# Fitting a minibinder to 3-dehydroquinate dehydratase

A strand edge beside a helix poses a mixed chemical problem: backbone groups need hydrogen bonds, apolar side chains need cover, and nearby charges need water or a partner. Here a 67-residue minibinder faces such a site on 3-dehydroquinate dehydratase from Salinispora arenicola. All structures and binding effects come from computation, not experiment.

Target: MRVYVLNGPNLGRLGTRQPEVYGTTTYADLVELCQRTGRELGLEVVVRQTDAEHELLGWLHEAADLGAAVVLNPAAWSHYSVAVRDACALLRAPLVEVHISNIHAREPFRHQSVVSAVATGVICGLGVDGYRLALYHLAARHR

Starting binder: GKVIEVVEYKEGKIRVIVNLKPNNENYDREEYEKEKEEILEKYKDEKDFIEMYKELIKLLDKKLGWN

Predicted structure:
């Protein structure tokens, strides 16, 4: 099973700021974690990050066309982007939404995600290990 | 406070929230063990969720260092 692990704005800077919120794991460490977890589970994992909304939409369209599953951390787009939500609604395989921090314990404007309504489910607050658990869920669901 | 919250936020959709803060040791072990049992029983027929949840509690047990 092919899984796209897609990361929204600023996640390329993971590990350089706000360690009390996001920890010290770098984006490179996140990529390795997802790829290693994919190998353990027999998943074909593709990991991407962008700060450009149109690029994420293109990747979601690609996943929809291929029938690939998705792990998505939409970052700031979670809270307002109907374009990202609507692209997620095109997916034909499961979508797991992931947030590194517990967004429900942060500023009020972070409490709502417009993506969650079209996601299969959501994992918040487990740091980068949330990505590993999302991949476990997708692998179990596929079997 | 609670280590984990598992919320059904829409019919058939589950949100897992982990409340583990760095350097915070104010978590109740007995409540955590009780929550684990309650969630395993509540979702016992959701095989994909249960497989993922068992991996989650392995990670949390290690991070909490109680065993």
């Amino acid at each position: 099973m092919r899984v796209y692990v897609l990361n929204g704005p600023n996640l390329g800077r993971l590990g350089t700021r706000q360690p009390e919120v996001y920890g010290t794991t770098t984006y490179a460490d996140l990529v390795e974690l997802c790829q290693r977890t994919g190998r353990e589970l027999g998943l074909e994992v593709v990991v991407r990050q962008t700060d450009a909304e149109h690029e994420l939409l293109g990747w979601l369209h690609e996943a929809a066309d291929l029938g690939a599953a998705v792990v998505l951390n939409p970052a700031a787009w979670s809270h307002y982007s109907v374009a990202v939500r609507d692209a997620c609604a095109l997916l034909r395989a499961p979508l797991v939404e992931v947030h590194i921090s517990n967004i429900h314990a942060r500023e009020p404007f972070r409490h709502q995600s417009v993506v969650s309504a079209v996601a299969t489910g959501v994992i918040c607050g487990l740091g980068v290990d949330g990505y590993r658990l999302a991949l476990y869920h997708l692998a179990a669901r596929h079997r | 406070g609670k280590v984990i919250e598992v919320v059904e936020y829409k019919e058939g959709k589950i949100r897992v929230i982990v409340n583990l803060k760095p350097n915070n040791e104010n978590y109740d072990r007995e409540e955590y063990e009780k929550e684990k049992e309650e969630i395993l029983e509540k979702y016992k027929d959701e095989k994909d969720f249960i497989e993922m949840y068992k991996e989650l509690i392995k990670l949390l047990d290690k991070k909490l260092g109680w065993n």

Initially, the binder's second strand pairs with target Val122 and Cys124, and its second helix lies along the target's helix. Residues numbered above 100 are the target's; the rest are the binder's unless specified. Each round starts from the running best, which only a better predicted binder displaces.

## Round 1: Ile17Leu, Met52Phe, Leu59Ile

Leucine goes in place of Ile17, which touches Asn102 and His104 from the strand. On the helix, phenylalanine replaces Met52, against Leu133 and His137, and isoleucine replaces Leu59, against Asp129.

Predicted binding is stronger, making this the running best. Leu17 trades Asn102 for Cys124, Phe52 adds Ile123, and Ile59 adds Leu126 and Leu133. Broader apolar packing may explain the gain, though no replacement is isolated.

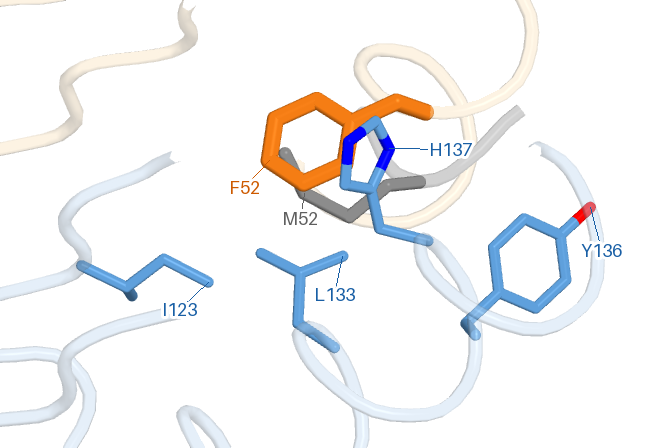
Phenylalanine in place of Met52 near Ile123, Leu133 and His137, with the old side chain gray, the new orange and target residues blue. In every panel, a dashed line is a polar contact in that particular model; only those that persist from model to model count as bonds in the text.

## Round 2: Leu17Ile, Asn26Gly, Phe52Met

Isoleucine returns in place of Leu17, beside His104 and Cys124, and methionine in place of Phe52, beside Ile123, Leu133 and His137. Glycine replaces Asn26, a loop residue without steady target contact.

This is a better predicted binder and carries forward. Ile17 keeps both partners, Met52 gives up Ile123, and Ile14 and Val16 gain Ile123 and Leu133 respectively. Gly26 gains no partner. The strand perhaps seats better.

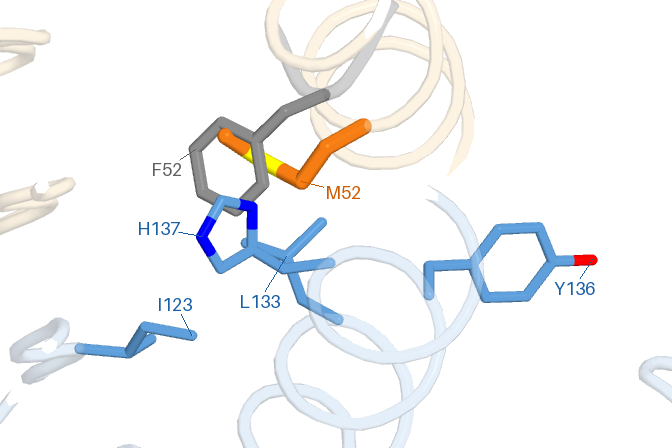
Methionine in place of Phe52, near Ile123, Leu133 and His137.

## Round 3: Glu5Asp, Val6Ala, Asp61Glu

Aspartate replaces Glu5 and alanine Val6 on the first strand, while glutamate replaces helical Asp61. None of the originals steadily touches the target.

Predicted binding is essentially unchanged, and the running best stays. Asp5 only grazes Asn102, so these positions seem peripheral.

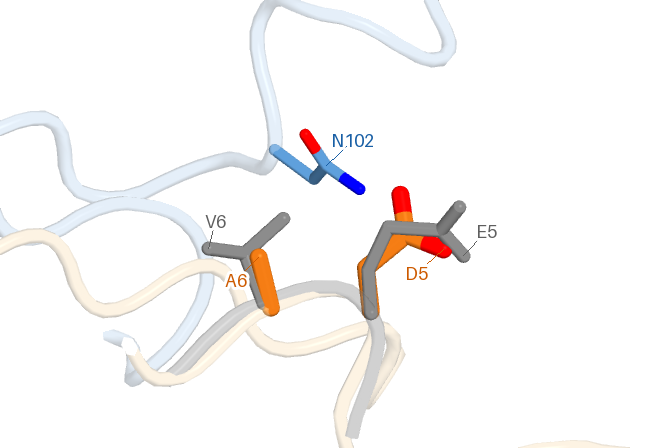
Aspartate and alanine in place of Glu5 and Val6, with Asn102.

## Round 4: Val18Ser, Asp48Met, Lys63Leu

Serine goes in place of Val18, which pairs with Cys124 and rests against Gly125 and Leu126. On the helix, methionine replaces Asp48, beside Ala140, and leucine replaces Lys63, the salt-bridge partner of Asp129.

The predicted loss is large. Ser18 adds hydrogen bonds and Met48 adds His137 and Arg141, but Leu63 only skims the target. The lost ion pair and a polar group beside Leu126 probably outweigh those additions.

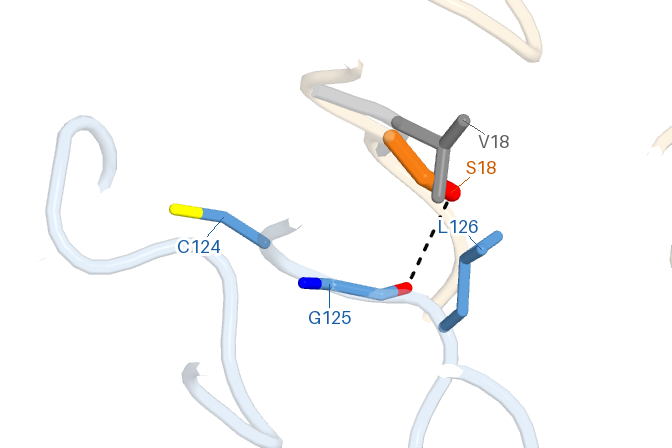
Serine in place of Val18, beside Cys124, Gly125 and Leu126.

## Round 5: Asn19Lys, Met52Phe, Lys63Tyr

Lysine replaces loop residue Asn19, hydrogen-bonded to Asn102. Phenylalanine replaces Met52, against Leu133 and His137, and tyrosine replaces Lys63, paired with Asp129.

By the model, this variant is far less likely to bind. No reliable pose emerges; disrupting two polar pairings is a plausible cause.

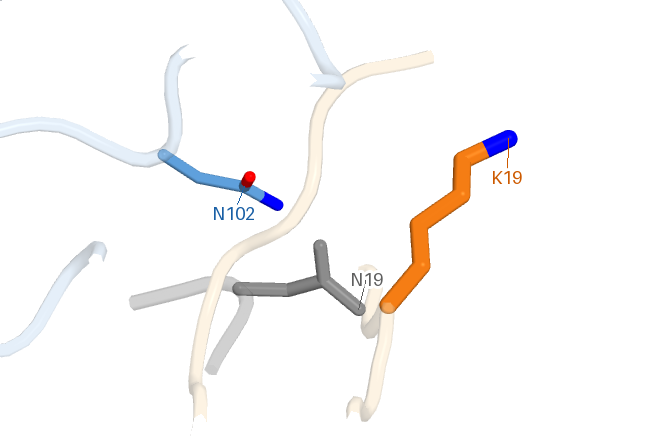
Lysine in place of Asn19 near Asn102, overlaid on the earlier pose.

## Round 6: Ile17Tyr, Asp48Trp, Glu51Asp

Tyrosine goes in place of Ile17, against His104 and Cys124, and tryptophan in place of Asp48, against Ala140. Aspartate replaces helical Glu51, which touches Ala140 and forms a salt bridge with Arg143.

Predicted binding is weaker. Tyr17 hydrogen-bonds to His104 and Trp48 meets Arg141, but Asp51 loses both partners. One methylene shorter, it probably cannot carry its charge far enough.

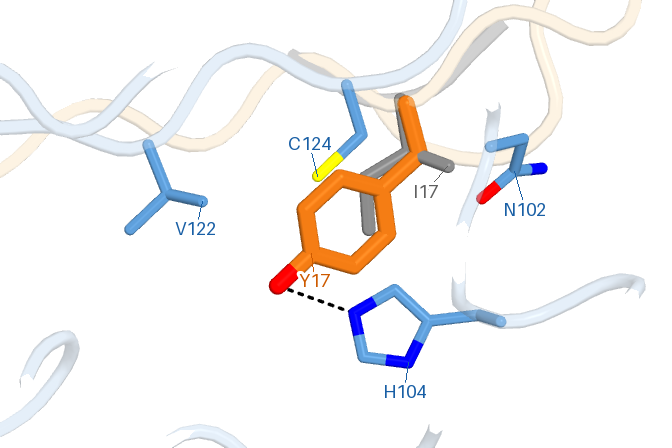
Tyrosine in place of Ile17, near His104, Val122 and Cys124.

## Round 7: Glu51Tyr, Glu55Arg, Lys63His

Tyrosine replaces Glu51, arginine Glu55 and histidine Lys63. The originals form the helix's salt bridges with Arg143, Arg132 and Asp129 respectively.

A large predicted loss follows, without a trustworthy pose. Charge matching probably fails, particularly as Arg55 would face another arginine.

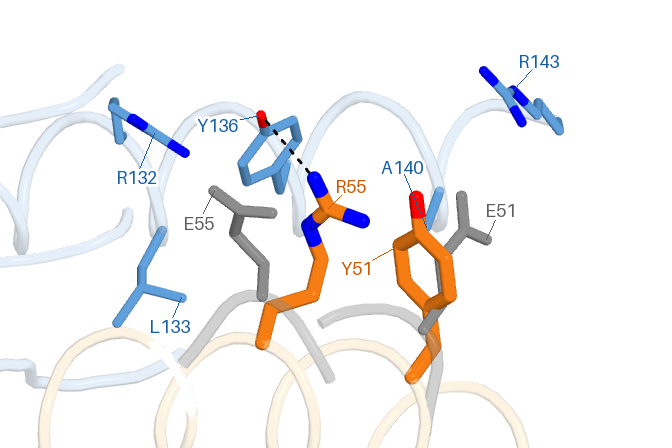
Arginine and tyrosine in place of Glu55 and Glu51, with Arg132, Tyr136 and Arg143.

## Round 8: Glu51Tyr, Met52Tyr, Leu56Lys

Tyrosines replace Glu51, paired with Arg143, and Met52, against Leu133 and His137. Lysine replaces Leu56, which covers Leu126 and Leu133.

This is a much poorer predicted binder, and its placement is uncertain. Burying a charge among leucines would likely compound the lost salt bridge.

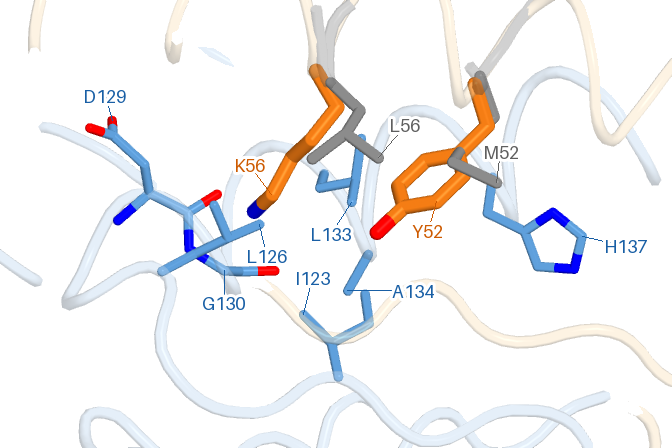
Tyrosine and lysine in place of Met52 and Leu56 near Leu126, Leu133 and His137, overlaid on the earlier pose.

## Round 9: Lys13His, Ile59Tyr, Lys63Trp

Histidine replaces strand residue Lys13, beside Thr120; tyrosine replaces Ile59, against Leu126 and Asp129; and tryptophan replaces Lys63, paired with Asp129.

Predicted binding is far weaker, with no dependable structure. Two rings a turn apart may crowd this patch while leaving Asp129 without its countercharge.

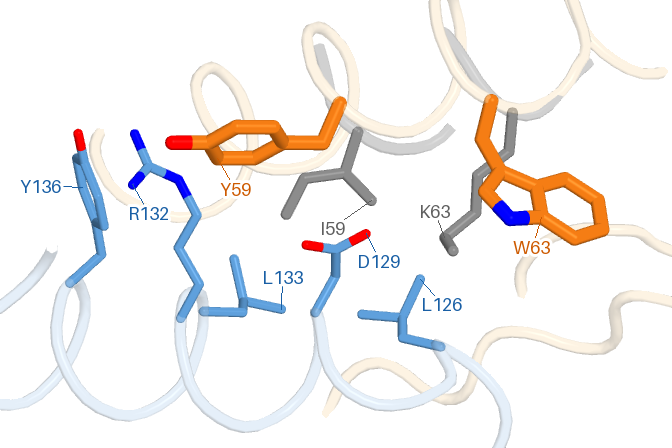
Tyrosine and tryptophan in place of Ile59 and Lys63 near Leu126 and Asp129, overlaid on the earlier pose.

## Round 10: Val7Ser, Glu51Ala, Met52Phe

Serine goes in place of Val7, which has no steady target partner. Alanine replaces Glu51, paired with Arg143, and phenylalanine replaces Met52, against Leu133 and His137.

The model finds binding much less likely. Ala51 loses the salt bridge, and Phe52 reaches Ile123 as Ile14 and Val16 leave it. Since Phe52 accompanies a predicted gain in round 1, the missing carboxylate is the likelier culprit, though unproven.

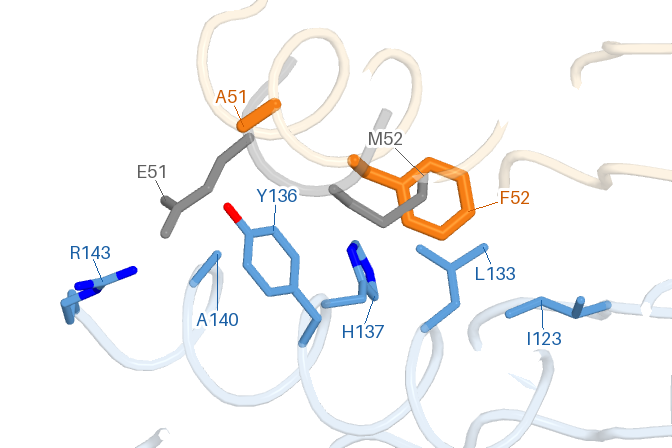
Phenylalanine and alanine in place of Met52 and Glu51, with Ile123, His137 and Arg143.

## Round 11: Val16Met, Val18Ser, Lys63Trp

Methionine replaces Val16, against Ile123 and Leu133; serine replaces Val18, against Gly125 and Leu126; and tryptophan replaces Lys63, paired with Asp129.

The result is a large predicted loss. Backbone pairing survives, but Met16 shifts to Leu126, Ser18 loses Gly125, and Trp63 offers Asp129 only a neutral hydrogen bond. Strand pairing alone appears insufficient.

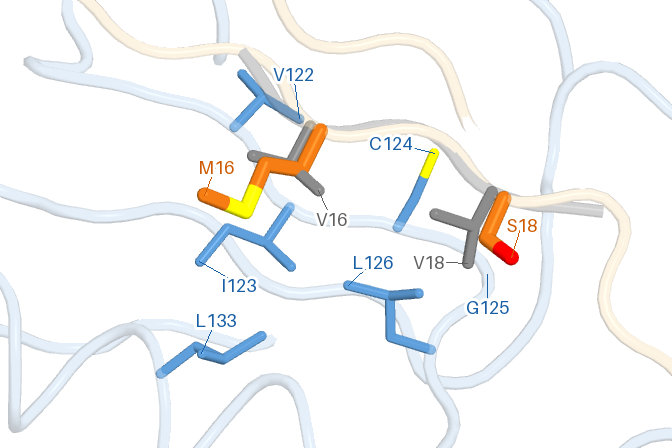
Methionine and serine in place of Val16 and Val18, with Ile123, Cys124 and Leu126.

## Round 12: Gly12Asp, Asn19Ser, Asp48Met

Aspartate replaces loop residue Gly12, whose backbone hydrogen-bonds to Arg141. Serine replaces Asn19, bonded to Asn102, and methionine replaces Asp48, beside Ala140.

Predicted binding weakens sharply, and no pose is convincing. The loop may need glycine's conformational freedom, or serine may fall short of Asn102.

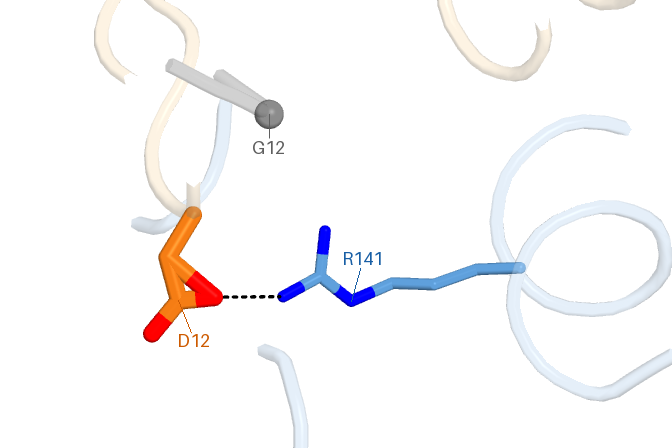
Aspartate in place of Gly12, with Arg141.

## Round 13: Lys13Leu, Ile14His, Arg15Glu

Leucine replaces Lys13, beside Thr120, and glutamate replaces Arg15, which brushes Val122. Histidine replaces Ile14, which pairs with Thr120 and Val122 and touches Gly121, Ile123 and His137.

This makes a far poorer predicted binder. Leu13 keeps Thr120 and Glu15 hydrogen-bonds to His104, but His14 retains only the Val122 pairing. Losing isoleucine's packing probably loosens the strand.

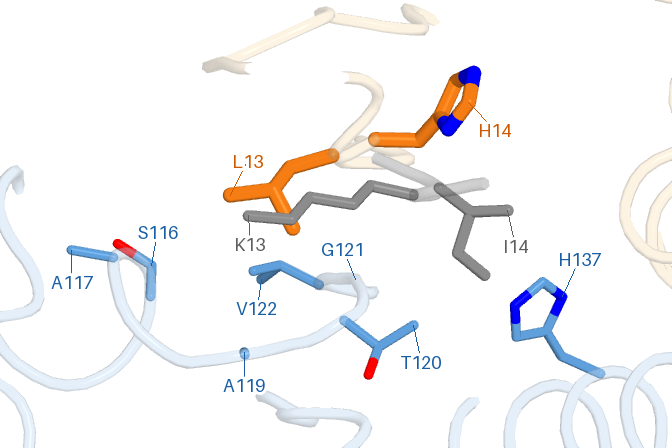
Histidine and leucine in place of Ile14 and Lys13, near Thr120, Val122 and His137.

## Round 14: Tyr9Met, Val18Phe, Glu51Arg

Methionine replaces Tyr9, which grazes His137; phenylalanine replaces Val18, against Gly125 and Leu126; and arginine replaces Glu51, paired with Arg143.

Binding is far less likely by the model, which cannot place the binder securely. Repulsion from Arg143 and crowding at the strand edge are both plausible.

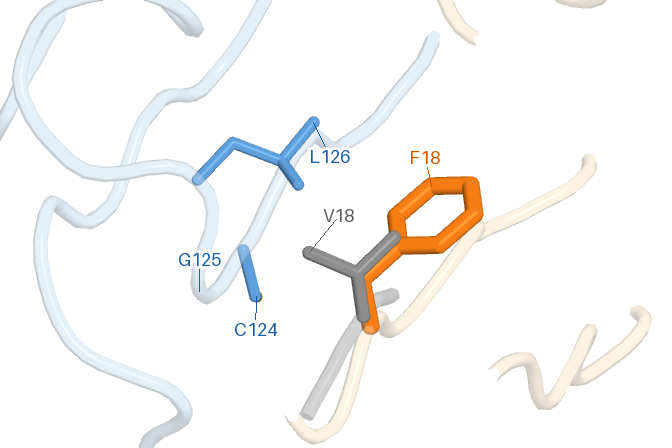
Phenylalanine in place of Val18, with Cys124, Gly125 and Leu126.

## Round 15: Lys13Gly, Asp48Ile, Glu55Asp

Glycine replaces Lys13, beside Thr120, and isoleucine replaces Asp48, beside Ala140. Aspartate replaces Glu55, which pairs with Arg132 and touches Leu133 and Tyr136.

The predicted loss is steep, and the new contacts are uncertain. Glycine may slacken the strand, and aspartate may not reach Arg132.

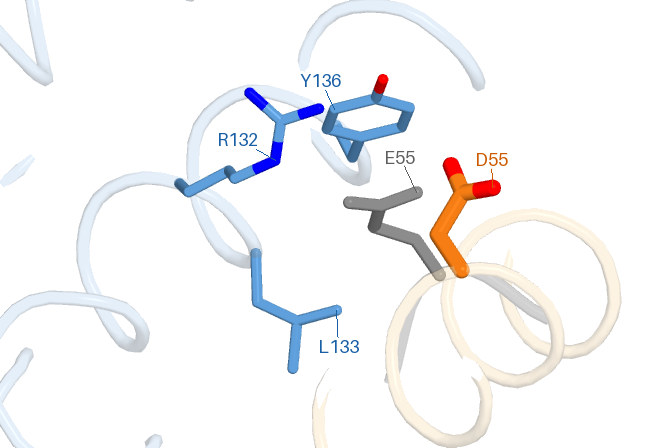
Aspartate in place of Glu55 near Arg132, Leu133 and Tyr136, overlaid on the earlier pose.

## Round 16: Tyr9Leu, Asn19Asp, Met52Phe

Leucine replaces Tyr9, lightly touching His137; aspartate replaces Asn19, bonded to Asn102; and phenylalanine replaces Met52, against Leu133 and His137.

Predicted binding is much weaker, with no settled pose. Aspartate lacks the amide's hydrogen-bond donor, which may matter to Asn102, although the other replacements could contribute.

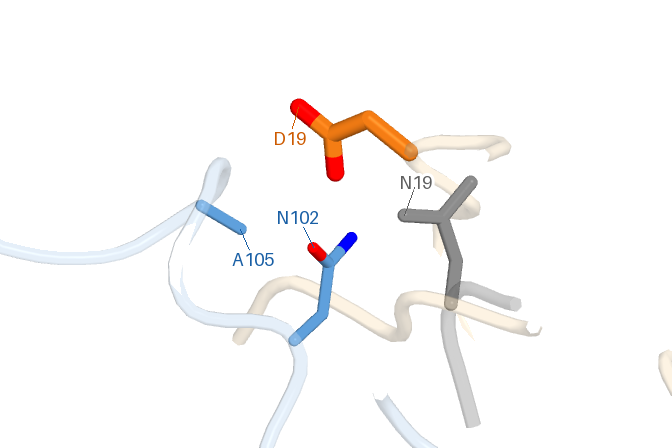
Aspartate in place of Asn19 near Asn102 and Ala105, overlaid on the earlier pose.

## Round 17: Glu51Trp, Glu55Gln, Ile59Trp

Tryptophans go in place of Glu51, paired with Arg143, and Ile59, against Leu126 and Asp129. Glutamine replaces Glu55, paired with Arg132.

The variant is a much poorer predicted binder and lacks a credible pose. Removing both arginines' acidic partners likely hurts, as may the added bulk.

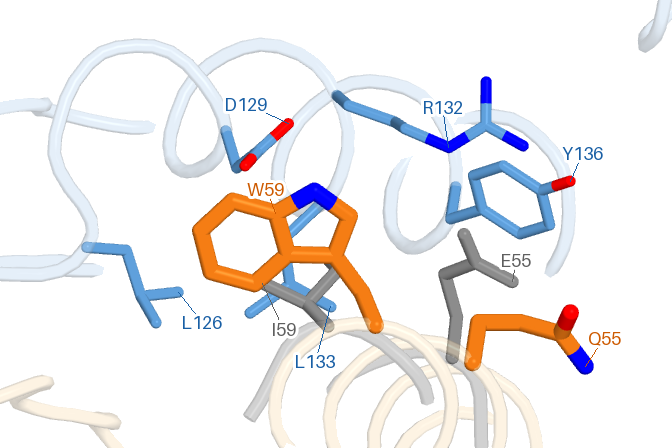
Tryptophan and glutamine in place of Ile59 and Glu55 near Leu126, Asp129 and Arg132, overlaid on the earlier pose.

## What this target wants

The overall best is the round 2 design: GKVIEVVEYKEGKIRVIVNLKPNNEGYDREEYEKEKEEILEKYKDEKDFIEMYKELIKILDKKLGWN

It is a far better predicted binder than the start, with a confidently modelled interface. It differs only by glycine in place of Asn26 and isoleucine in place of Leu59. Of these, only Ile59 steadily touches the target, but neither is tested alone.

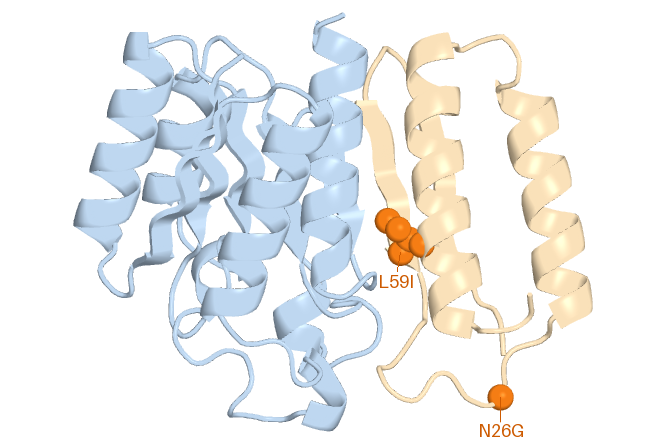
The final complex, with the target pale blue, the binder pale orange and the replacements at 26 and 59 as orange spheres.

The predictions favor a strand paired with target Thr120, Val122 and Cys124, carrying branched apolar side chains at binder positions 14, 16, 17 and 18. At its ends, Gly12 offers its backbone to Arg141 and Asn19 hydrogen-bonds to Asn102.

On the binder's helix, they favor nonaromatic, apolar Met52, Leu56, Ile59 and Leu60 over the patch around target Leu126 and Leu133. Long charged side chains border that patch, pairing Glu51 with Arg143, Glu55 with Arg132 and Lys63 with Asp129.

They disfavor shortening, neutralizing or reversing those charges, replacing Asn19, putting polar groups at 14, 18 or 56, and adding large rings at 18 or 59. Because replacements come in groups, these preferences are inferences, but extra hydrogen bonds repeatedly fail to rescue predicted binding when packing or salt bridges are lost.